Design notebook: a minibinder for alkyl hydroperoxide reductase E

The target is alkyl hydroperoxide reductase E from Actinomycetota, an enzyme of the peroxiredoxin family, which breaks down peroxides. Every structure and binding effect described here is computed, not measured.

Target sequence: MTSPEIAVTGPVPVGSVAPDFDLRDQNNRRVSLSALREKSDVLVVFFPLAFTGTCEGELGHIRDNLPRFADDTLTTVAVSVGPPPTHKVWSSAQGYLFPILSDFWPHGDVARSFGVLDEQRGYANRGTFLVGRDGLIRYAAMVGPGEGRTEETWTAALATRG

Starting design, a 76-residue minibinder: GVLDPDNVDDEFLAVLRELRELFAGFDDDDVTEDEAEEQGEHARRRYREGFIPREEYELEFAFFYYLYLRARARRQ

Predicted starting complex, target first:
Amino acid sequence: MTSPEIAVTGPVPVGSVAPDFDLRDQNNRRVSLSALREKSDVLVVFFPLAFTGTCEGELGHIRDNLPRFADDTLTTVAVSVGPPPTHKVWSSAQGYLFPILSDFWPHGDVARSFGVLDEQRGYANRGTFLVGRDGLIRYAAMVGPGEGRTEETWTAALATRG
Amino acid sequence: GVLDPDNVDDEFLAVLRELRELFAGFDDDDVTEDEAEEQGEHARRRYREGFIPREEYELEFAFFYYLYLRARARRQ
Repeated sequence: MTSPEIAVTGPVPVGSVAPDFDLRDQNNRRVSLSALREKSDVLVVFFPLAFTGTCEGELGHIRDNLPRFADDTLTTVAVSVGPPPTHKVWSSAQGYLFPILSDFWPHGDVARSFGVLDEQRGYANRGTFLVGRDGLIRYAAMVGPGEGRTEETWTAALATRG
Repeated sequence: GVLDPDNVDDEFLAVLRELRELFAGFDDDDVTEDEAEEQGEHARRRYREGFIPREEYELEFAFFYYLYLRARARRQ
């Protein structure tokens, strides 16, 4: 029996306090939003599943332009429901050096808290958030799993950093 | 459940043995038996619905089985 459909009402809006998280990256190290934002703005990039073409295109863009996405005042993390060894195998094969966080327990809970979980499919839509050091969301957007984030998305999100 | 030892075959156990060194770097003592079983079911559903290939399914199912066995050992 499938679960009842739970409507996704959209991403948590600009100006909201960003939900906190404490998730394991692909090296099984704990990464928390609250710790990251003490030193930098944080770009949070939700994606559906590892090993898919659209996700590889988007994370490949971050890989190939890493100085745009990571410096002393900006940290970028990607988030998906896949477990850490999946993200490790994938990131090693693709050369992703930024953290890829595992939102698998409770399943999709961080994606749900940001308003980007597709409850029926059990994975995140492509949510993009810029979180300031003050913990407030400065940019929020979501597109579906079959749509890719565009250069306009990256530019708009990054323009909101402090 | 889907991770019950009575429901896994010898071919799967051979895959698990091969991946055990990889999985030892990803221990998570906070994951319970029930939580690991839930994640195994999510992986199985994604594979049956065509969202992930067999190789990814096998990796994820083996990992959650590994966590299941560790959680079970902690209970005893």

The starting design sits on the target with three helices and the loops between them. On helix 1, the binder's F23 rests against the target's P85, and F26 reaches a broad patch made of the target's Q26, N27, N28, P84, P85 and K88. In the loop that follows, D27 makes a backbone hydrogen bond to the target's N28, while D28 and D30 form salt bridges with the target's R24 and R30. On helix 2, E35 hydrogen-bonds to the target's W105, Q39 bonds to H107 and to the backbone of F104, R45 bonds to the backbone of Q120, and R46 lies against L49. The loop residue F51 touches the target's L49 and Y123. On helix 3, E60 bonds to the target's T86, and F63 and F64 cover P83, with F63 also on P85 and F64 on F104. This is the first incumbent, and each design below is compared with the incumbent of its moment.

1. The first design carries one substitution, E35K, on helix 2. It is predicted to bind far worse, so the incumbent stays. In the incumbent, E35 both touches and hydrogen-bonds to the target's W105; with K35 the model finds no placement it can trust. The likeliest reason is the reversal of charge, from negative to positive, at this spot.

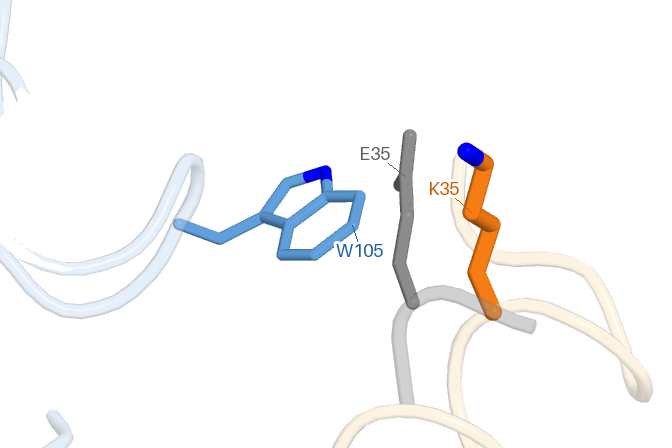
E35K in close-up beside the target's W105, with the old side chain gray, the new one orange and the target's residues blue. Throughout, dashed lines are the polar contacts of just the one model drawn; the text counts only contacts that most of the models share.

2. The next design combines F26Y on helix 1, E38R and R45L on helix 2, and F51L in the loop after it. It is a far poorer predicted binder, and the incumbent is kept. F26 fills the patch from Q26 to K88 on the target, R45 bonds to the backbone of Q120, F51 covers L49 and Y123, and E38 lies only at the edge of W105 and H107. None of the four new residues gets a dependable position. The four changes arrive together, so the loss can't be assigned to any one of them.

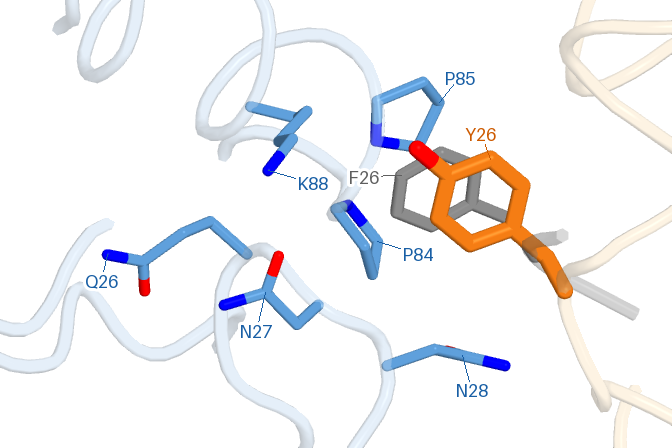
F26Y laid onto the earlier design's pose, with the target's Q26, N27, N28, P84, P85 and K88.

3. R46H, on helix 2, is the sole substitution here. It is predicted to stabilize the complex by a large margin and becomes the new incumbent. R46 only lies against the target's L49, whereas H46 touches L49 and Y123 and hydrogen-bonds to the backbone of R121. Nearby, the binder's F51 gains contact with the target's R121, I52 with L49, and P53 with the target's own F51. Histidine probably suits the site because its ring can both stack and hydrogen-bond.

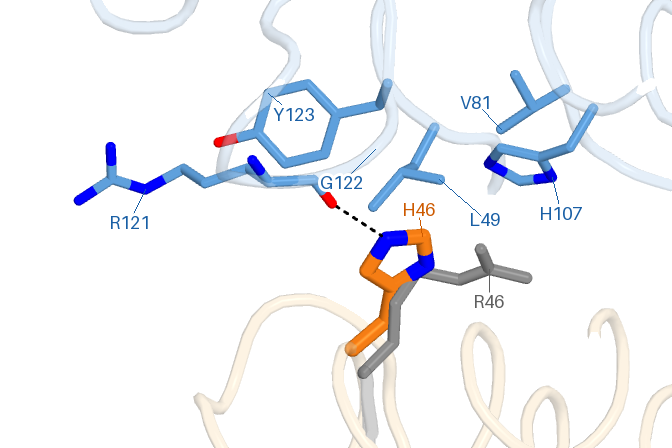
R46H in close-up, with the target's L49, V81, H107, R121, G122 and Y123.

4. F63M, on helix 3, is tested alone. The result is a complex predicted to be far less stable, and the R46H design remains the incumbent. F63 lies across the target's P83 and P85, and M63 has no reliable modelled position there. Methionine is also greasy, so what is missing is probably the flat aromatic ring against the prolines.

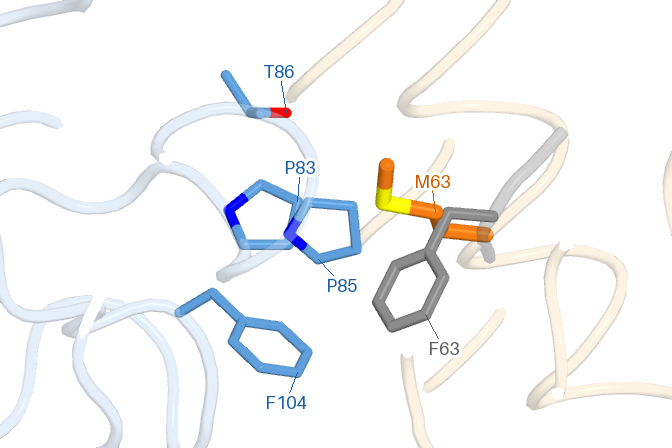
F63M in close-up, with the target's P83, P85, T86 and F104.

5. F51Y, in the loop between helices 2 and 3, leaves predicted binding essentially level, and the incumbent is retained. Y51 keeps its contact with the target's R121 and Y123 and adds a hydrogen bond to R121, but it gives up L49. Elsewhere, L59 gains T86, while R45 loses its bond to the backbone of Q120. Tyrosine keeps the aromatic ring, which may be why so little changes.

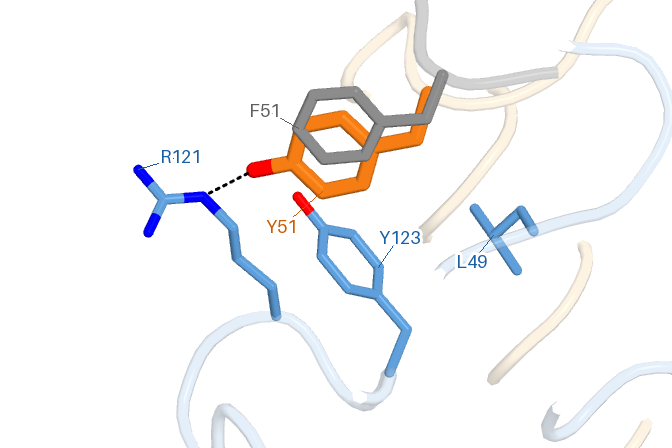
F51Y in close-up, with the target's L49, R121 and Y123.

6. E60D, on helix 3, shortens an acidic side chain by one carbon. The design is predicted to bind better and takes over as incumbent. Like E60, D60 touches the target's P83 and hydrogen-bonds to T86, though it no longer lies against T86. Around it, E56 gains A50, L59 gains T86 and F63 gains F104, while F26 loses N27. The smaller side chain possibly lets the neighbors settle closer, but the contacts don't prove it.

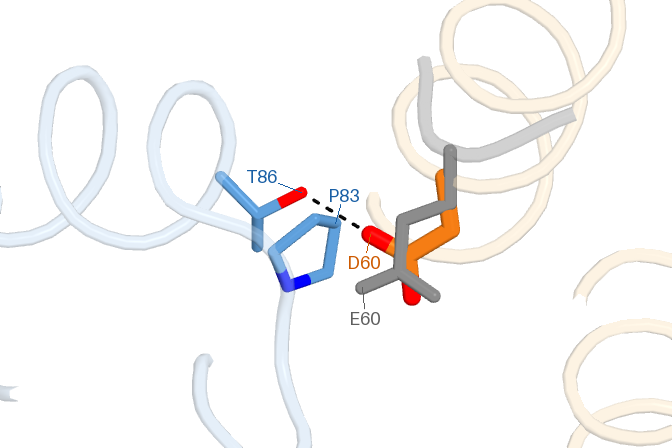
E60D in close-up, with the target's P83 and T86.

7. Four substitutions come together: F26L on helix 1, V31L in the following loop, E35L on helix 2 and E56Q on helix 3. This design is predicted to bind far worse, and the E60D design stays the incumbent. Before the change, F26 covers the target's Q26, N28, P84, P85 and K88; V31 and E35 meet W105; and E56 touches A50, F51 and T86. All four replacements lack a trustworthy placement. The set removes an aromatic ring and two negative charges at once, and this design alone can't say which loss matters.

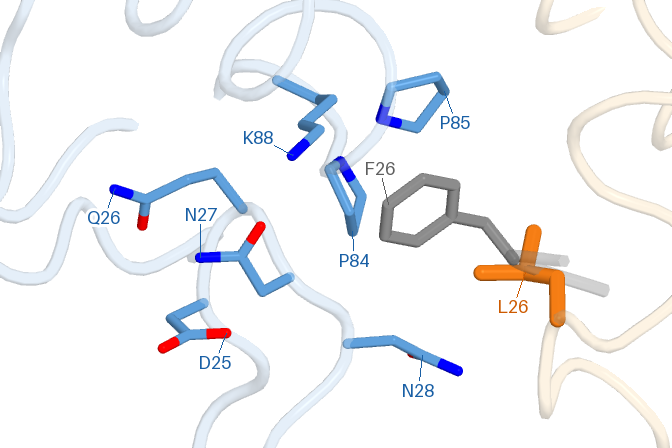
F26L laid onto the earlier design's pose, with the target's D25, Q26, N27, N28, P84, P85 and K88.

8. Q39R, on helix 2, makes a poorer predicted binder, and the incumbent holds. Q39 hydrogen-bonds to the target's H107 and to the backbone of F104; R39 keeps only its contact with F104. E38 picks up W105, but V31 loses it, R45 leaves R121 and H46 leaves Y123. In this setting, the lost hydrogen bonds probably cost more than the added positive charge returns.

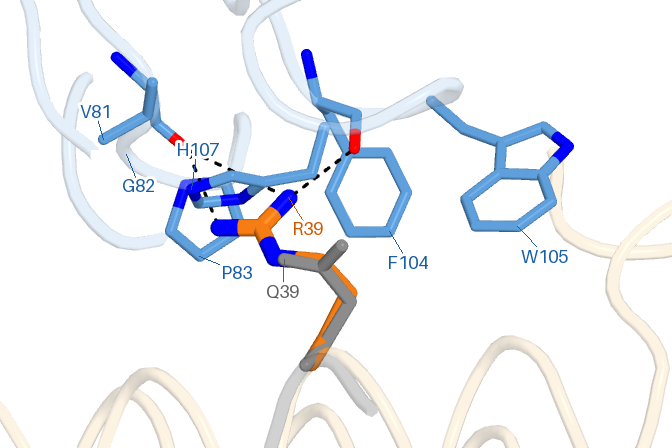
Q39R in close-up, with the target's V81, G82, P83, F104, W105 and H107.

9. This design joins E35M and R45K on helix 2 with F63M and F64E on helix 3. It is predicted to destabilize the complex severely, so nothing is carried forward. The incumbent's E35 bonds to the target's W105, R45 bonds to the backbone of Q120 and R121, and F63 and F64 both cover P83 and F104, with F63 also on P85. No replacement is placed with any certainty. F63M is already very costly on its own in an earlier incumbent, but the shares of the other three remain unknown.

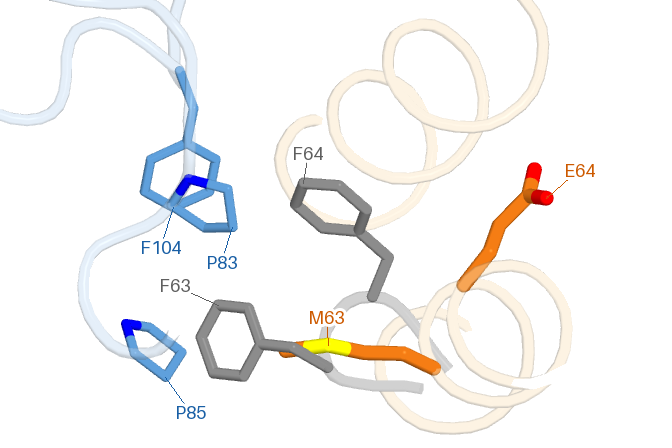
F63M and F64E laid onto the earlier design's pose, with the target's P83, P85 and F104.

10. F64Y, on helix 3, is predicted to bind about as well as the incumbent, which is kept. Y64 touches the same two target residues as F64, namely P83 and F104. The likely reason for the tie is that the aromatic ring is preserved and the extra hydroxyl finds no new partner.

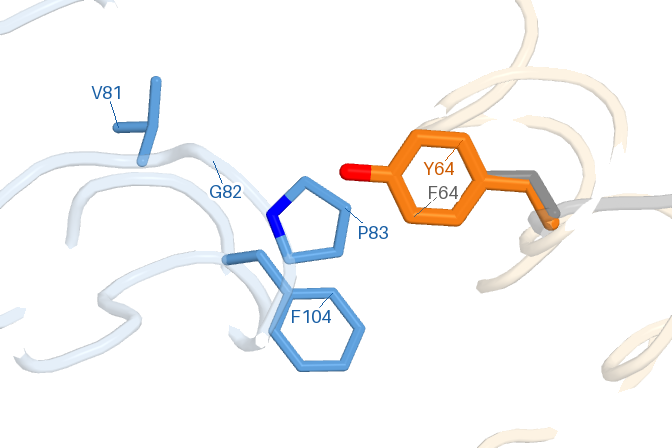
F64Y in close-up, with the target's V81, G82, P83 and F104.

11. H46M revisits helix 2, replacing the histidine that arrived with R46H. It is a far worse predicted binder, and H46 stays. M46 still touches the target's Y123 but loses L49 and the hydrogen bond to the backbone of R121. H42 forms new hydrogen bonds to the backbone of R121 and G122, while R45 drops its contact with R121. Methionine can't readily replace histidine's hydrogen bond, which probably explains much of the loss.

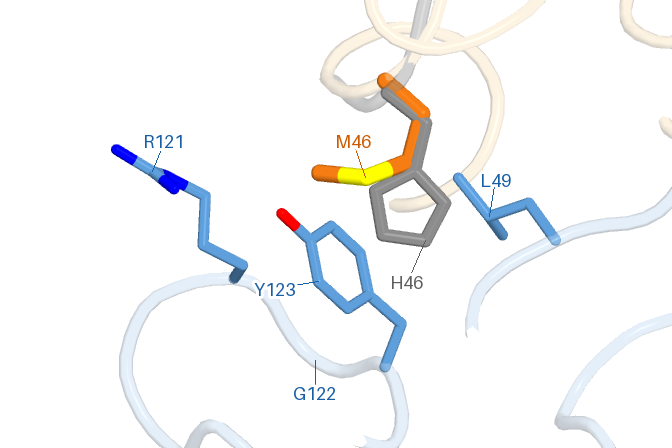
H46M in close-up, with the target's L49, R121, G122 and Y123.

12. F51Y is tried again, now on the incumbent that carries D60. Predicted binding is once more unchanged to any useful degree, and F51 is retained. Y51 keeps the target's R121 and Y123 and again hydrogen-bonds to R121. At the same time H46 loses Y123 and F63 loses F104. The new polar contact and these small losses may roughly cancel.

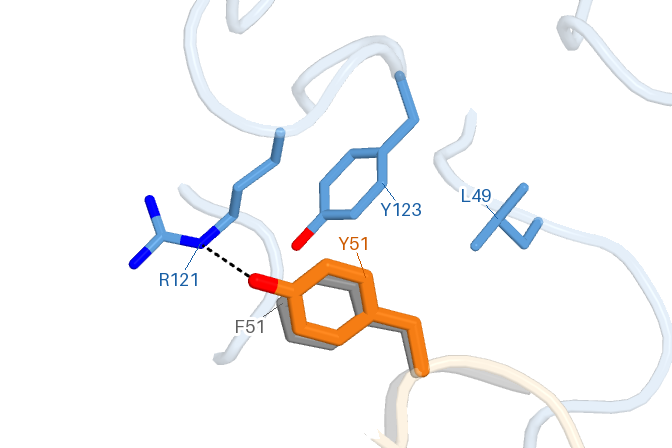
F51Y in close-up, with the target's L49, R121 and Y123.

13. I52M, in the same loop, yields a predicted binder on a par with the incumbent, which stays in place. Both I52 and M52 rest against the target's L49. F63 and L67 lose contact with F104, without a clear cost. One greasy side chain replaces another of similar size, which is probably why the site tolerates it.

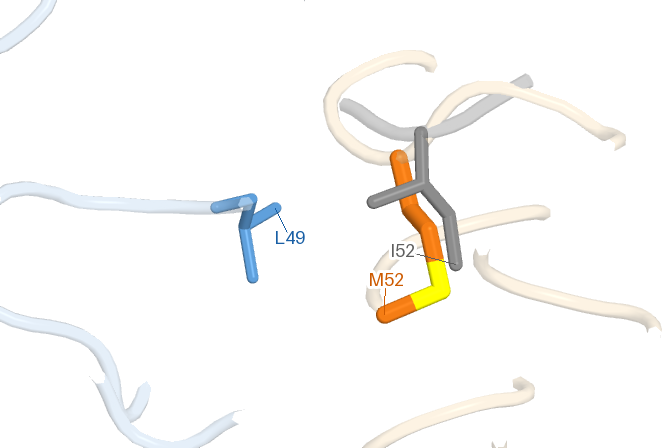
I52M in close-up, with the target's L49.

14. D60T, on helix 3, is predicted to neither help nor harm noticeably, and D60 remains. T60 repeats both of D60's contacts, touching the target's P83 and hydrogen-bonding to T86. Q39 gains W105, while F63 and L67 lose F104. The negative charge therefore seems less important here than a small side chain able to hydrogen-bond.

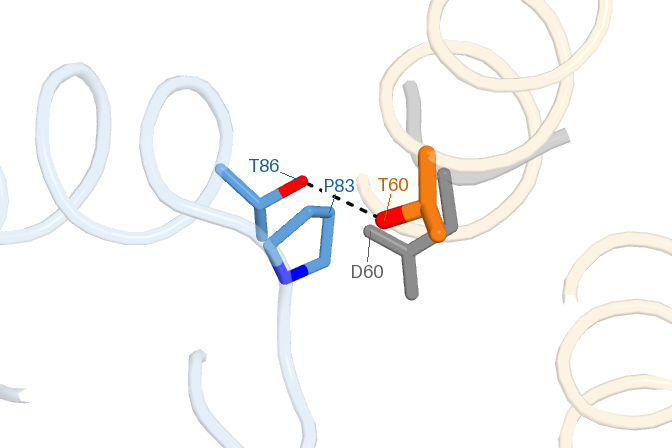
D60T in close-up, with the target's P83 and T86.

15. F26I isolates a change on helix 1. It is predicted to weaken the complex greatly, and the incumbent is untouched. F26 spans the target's Q26, N28, P84, P85 and K88, but I26 reaches only N28, P84 and P85. R45 also loses R121. Isoleucine is smaller and has no ring, so it probably covers this wide patch too thinly.

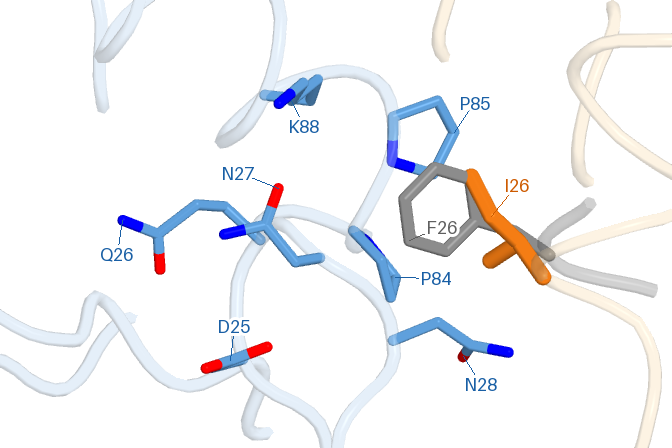
F26I in close-up, with the target's D25, Q26, N27, N28, P84, P85 and K88.

16. H42Y, on helix 2, gives no meaningful change in predicted binding, so H42 is kept. Y42 holds H42's contact with the target's H107 and adds G122, while R45 lets go of R121. Both side chains are aromatic and can hydrogen-bond, which is a plausible reason for the even result.

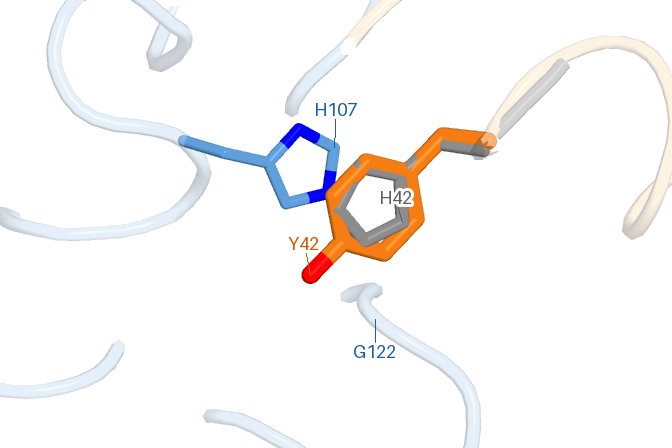
H42Y in close-up, with the target's H107 and G122.

17. Four substitutions are made at once: E21D on helix 1, Q39R on helix 2, F51Y in the loop and F64Y on helix 3. Together they are predicted to bind better, and this design becomes the incumbent. Position 21 has no lasting contact with the target before or after. R39 touches F104 and W105 but lacks Q39's hydrogen bonds, Y51 now bonds to Q120, and Y64 keeps P83 and F104. E38 and H42 gain W105 and F26 regains N27, while V31 and E35 lose W105. On the previous incumbent, Q39R alone is worse and F51Y and F64Y are each neutral; E21D is never tested alone. The gain therefore belongs to the combination, and the contacts don't settle its cause.

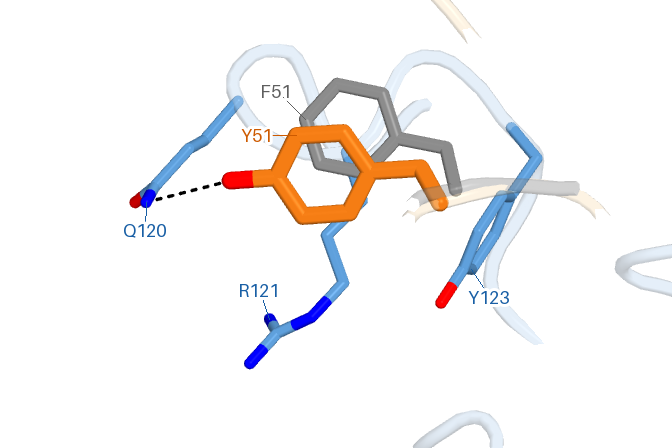
F51Y with the old binder laid onto the new pose, beside the target's Q120, R121 and Y123.

18. F26L returns to helix 1 as a single change. The design is predicted to bind far worse, and F26 stays. L26 keeps the target's N27, N28, P85 and K88 but loses Q26 and P84, and the backbone hydrogen bond from G25 to N28 disappears. As with isoleucine, the absence of an aromatic ring is the likely weakness.

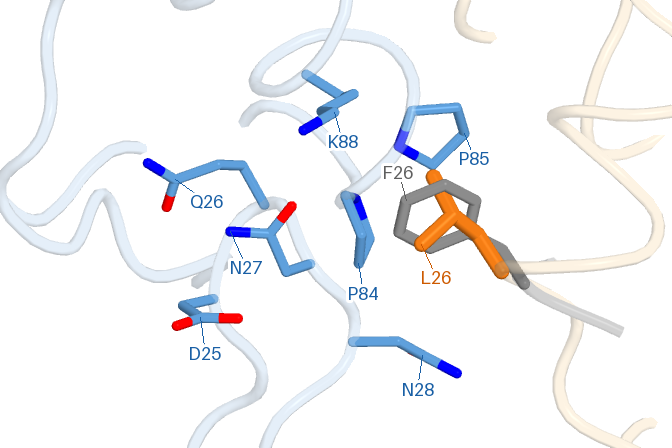
F26L in close-up, with the target's D25, Q26, N27, N28, P84, P85 and K88.

19. D60W puts the largest side chain at position 60 on helix 3. It is a worse predicted binder, and the incumbent keeps D60. W60 touches many target residues, L49, V81, G82, P83, F104 and H107, yet loses the hydrogen bond to T86. L22 gains K88, and E55 loses the target's F51. The bulk of tryptophan probably disturbs a site that favors something small, so more contact doesn't mean better predicted binding.

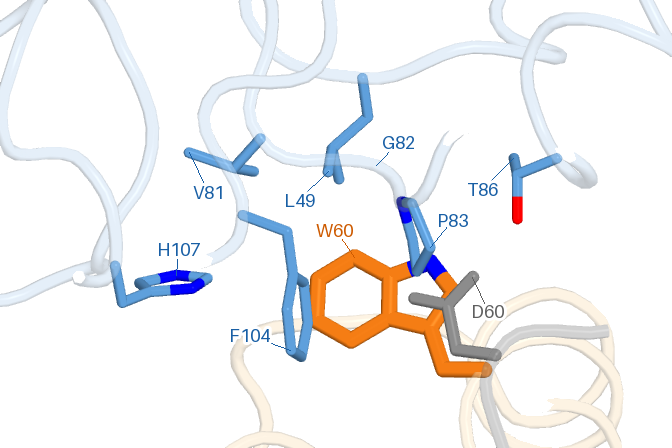
D60W in close-up, with the target's L49, V81, G82, P83, T86, F104 and H107.

The best design overall is the one from paragraph 17, which carries E21D, Q39R, R46H, F51Y, E60D and F64Y. It is predicted to bind far better than the starting design.

Final design: GVLDPDNVDDEFLAVLRELRDLFAGFDDDDVTEDEAEERGEHARRHYREGYIPREEYELDFAFYYYLYLRARARRQ

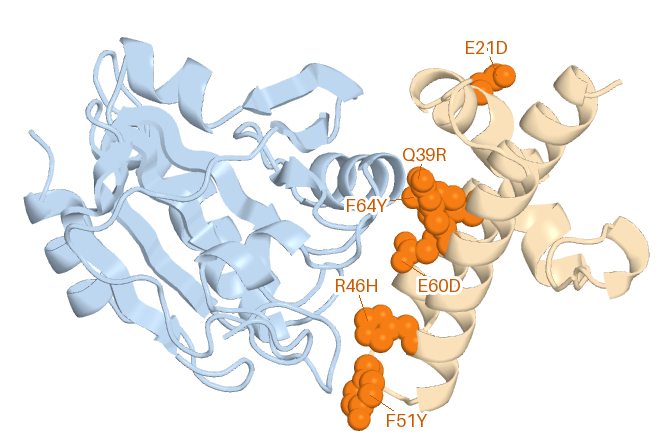
The whole final complex, with the target pale blue, the binder pale orange and the side chains that differ from the start shown as orange spheres.

What the predictions favor on this target is an aromatic, well-fitted surface with a few precise polar contacts. F26 is the clearest anchor: against the patch around the target's N28, P85 and K88, leucine and isoleucine are each far worse alone, and tyrosine has been seen only within a losing group. F63 should likewise stay aromatic over P83 and P85, since methionine is very costly there. Position 64 accepts phenylalanine or tyrosine; glutamate appears only in a losing group, so its own effect is unknown.

Position 46 wants histidine, which is predicted to be far better than arginine or methionine beside L49 and the backbone of R121. Position 60 wants a small side chain that can bond to T86: aspartate is better than glutamate, threonine matches it, and tryptophan is too much. Position 51 takes phenylalanine or tyrosine, position 42 histidine or tyrosine, and position 52 isoleucine or methionine.

Two positions call for caution. Lysine at 35 is strongly disfavored, but leucine and methionine there were tried only in groups, and E35 itself no longer touches W105 in the final model. Arginine at 39 is worse alone yet part of the best combination, so its value appears to depend on its surroundings. The computed results advise against trading aromatic anchors for aliphatic side chains, reversing the charge at 35, or adding bulk at 60 merely to gain contacts.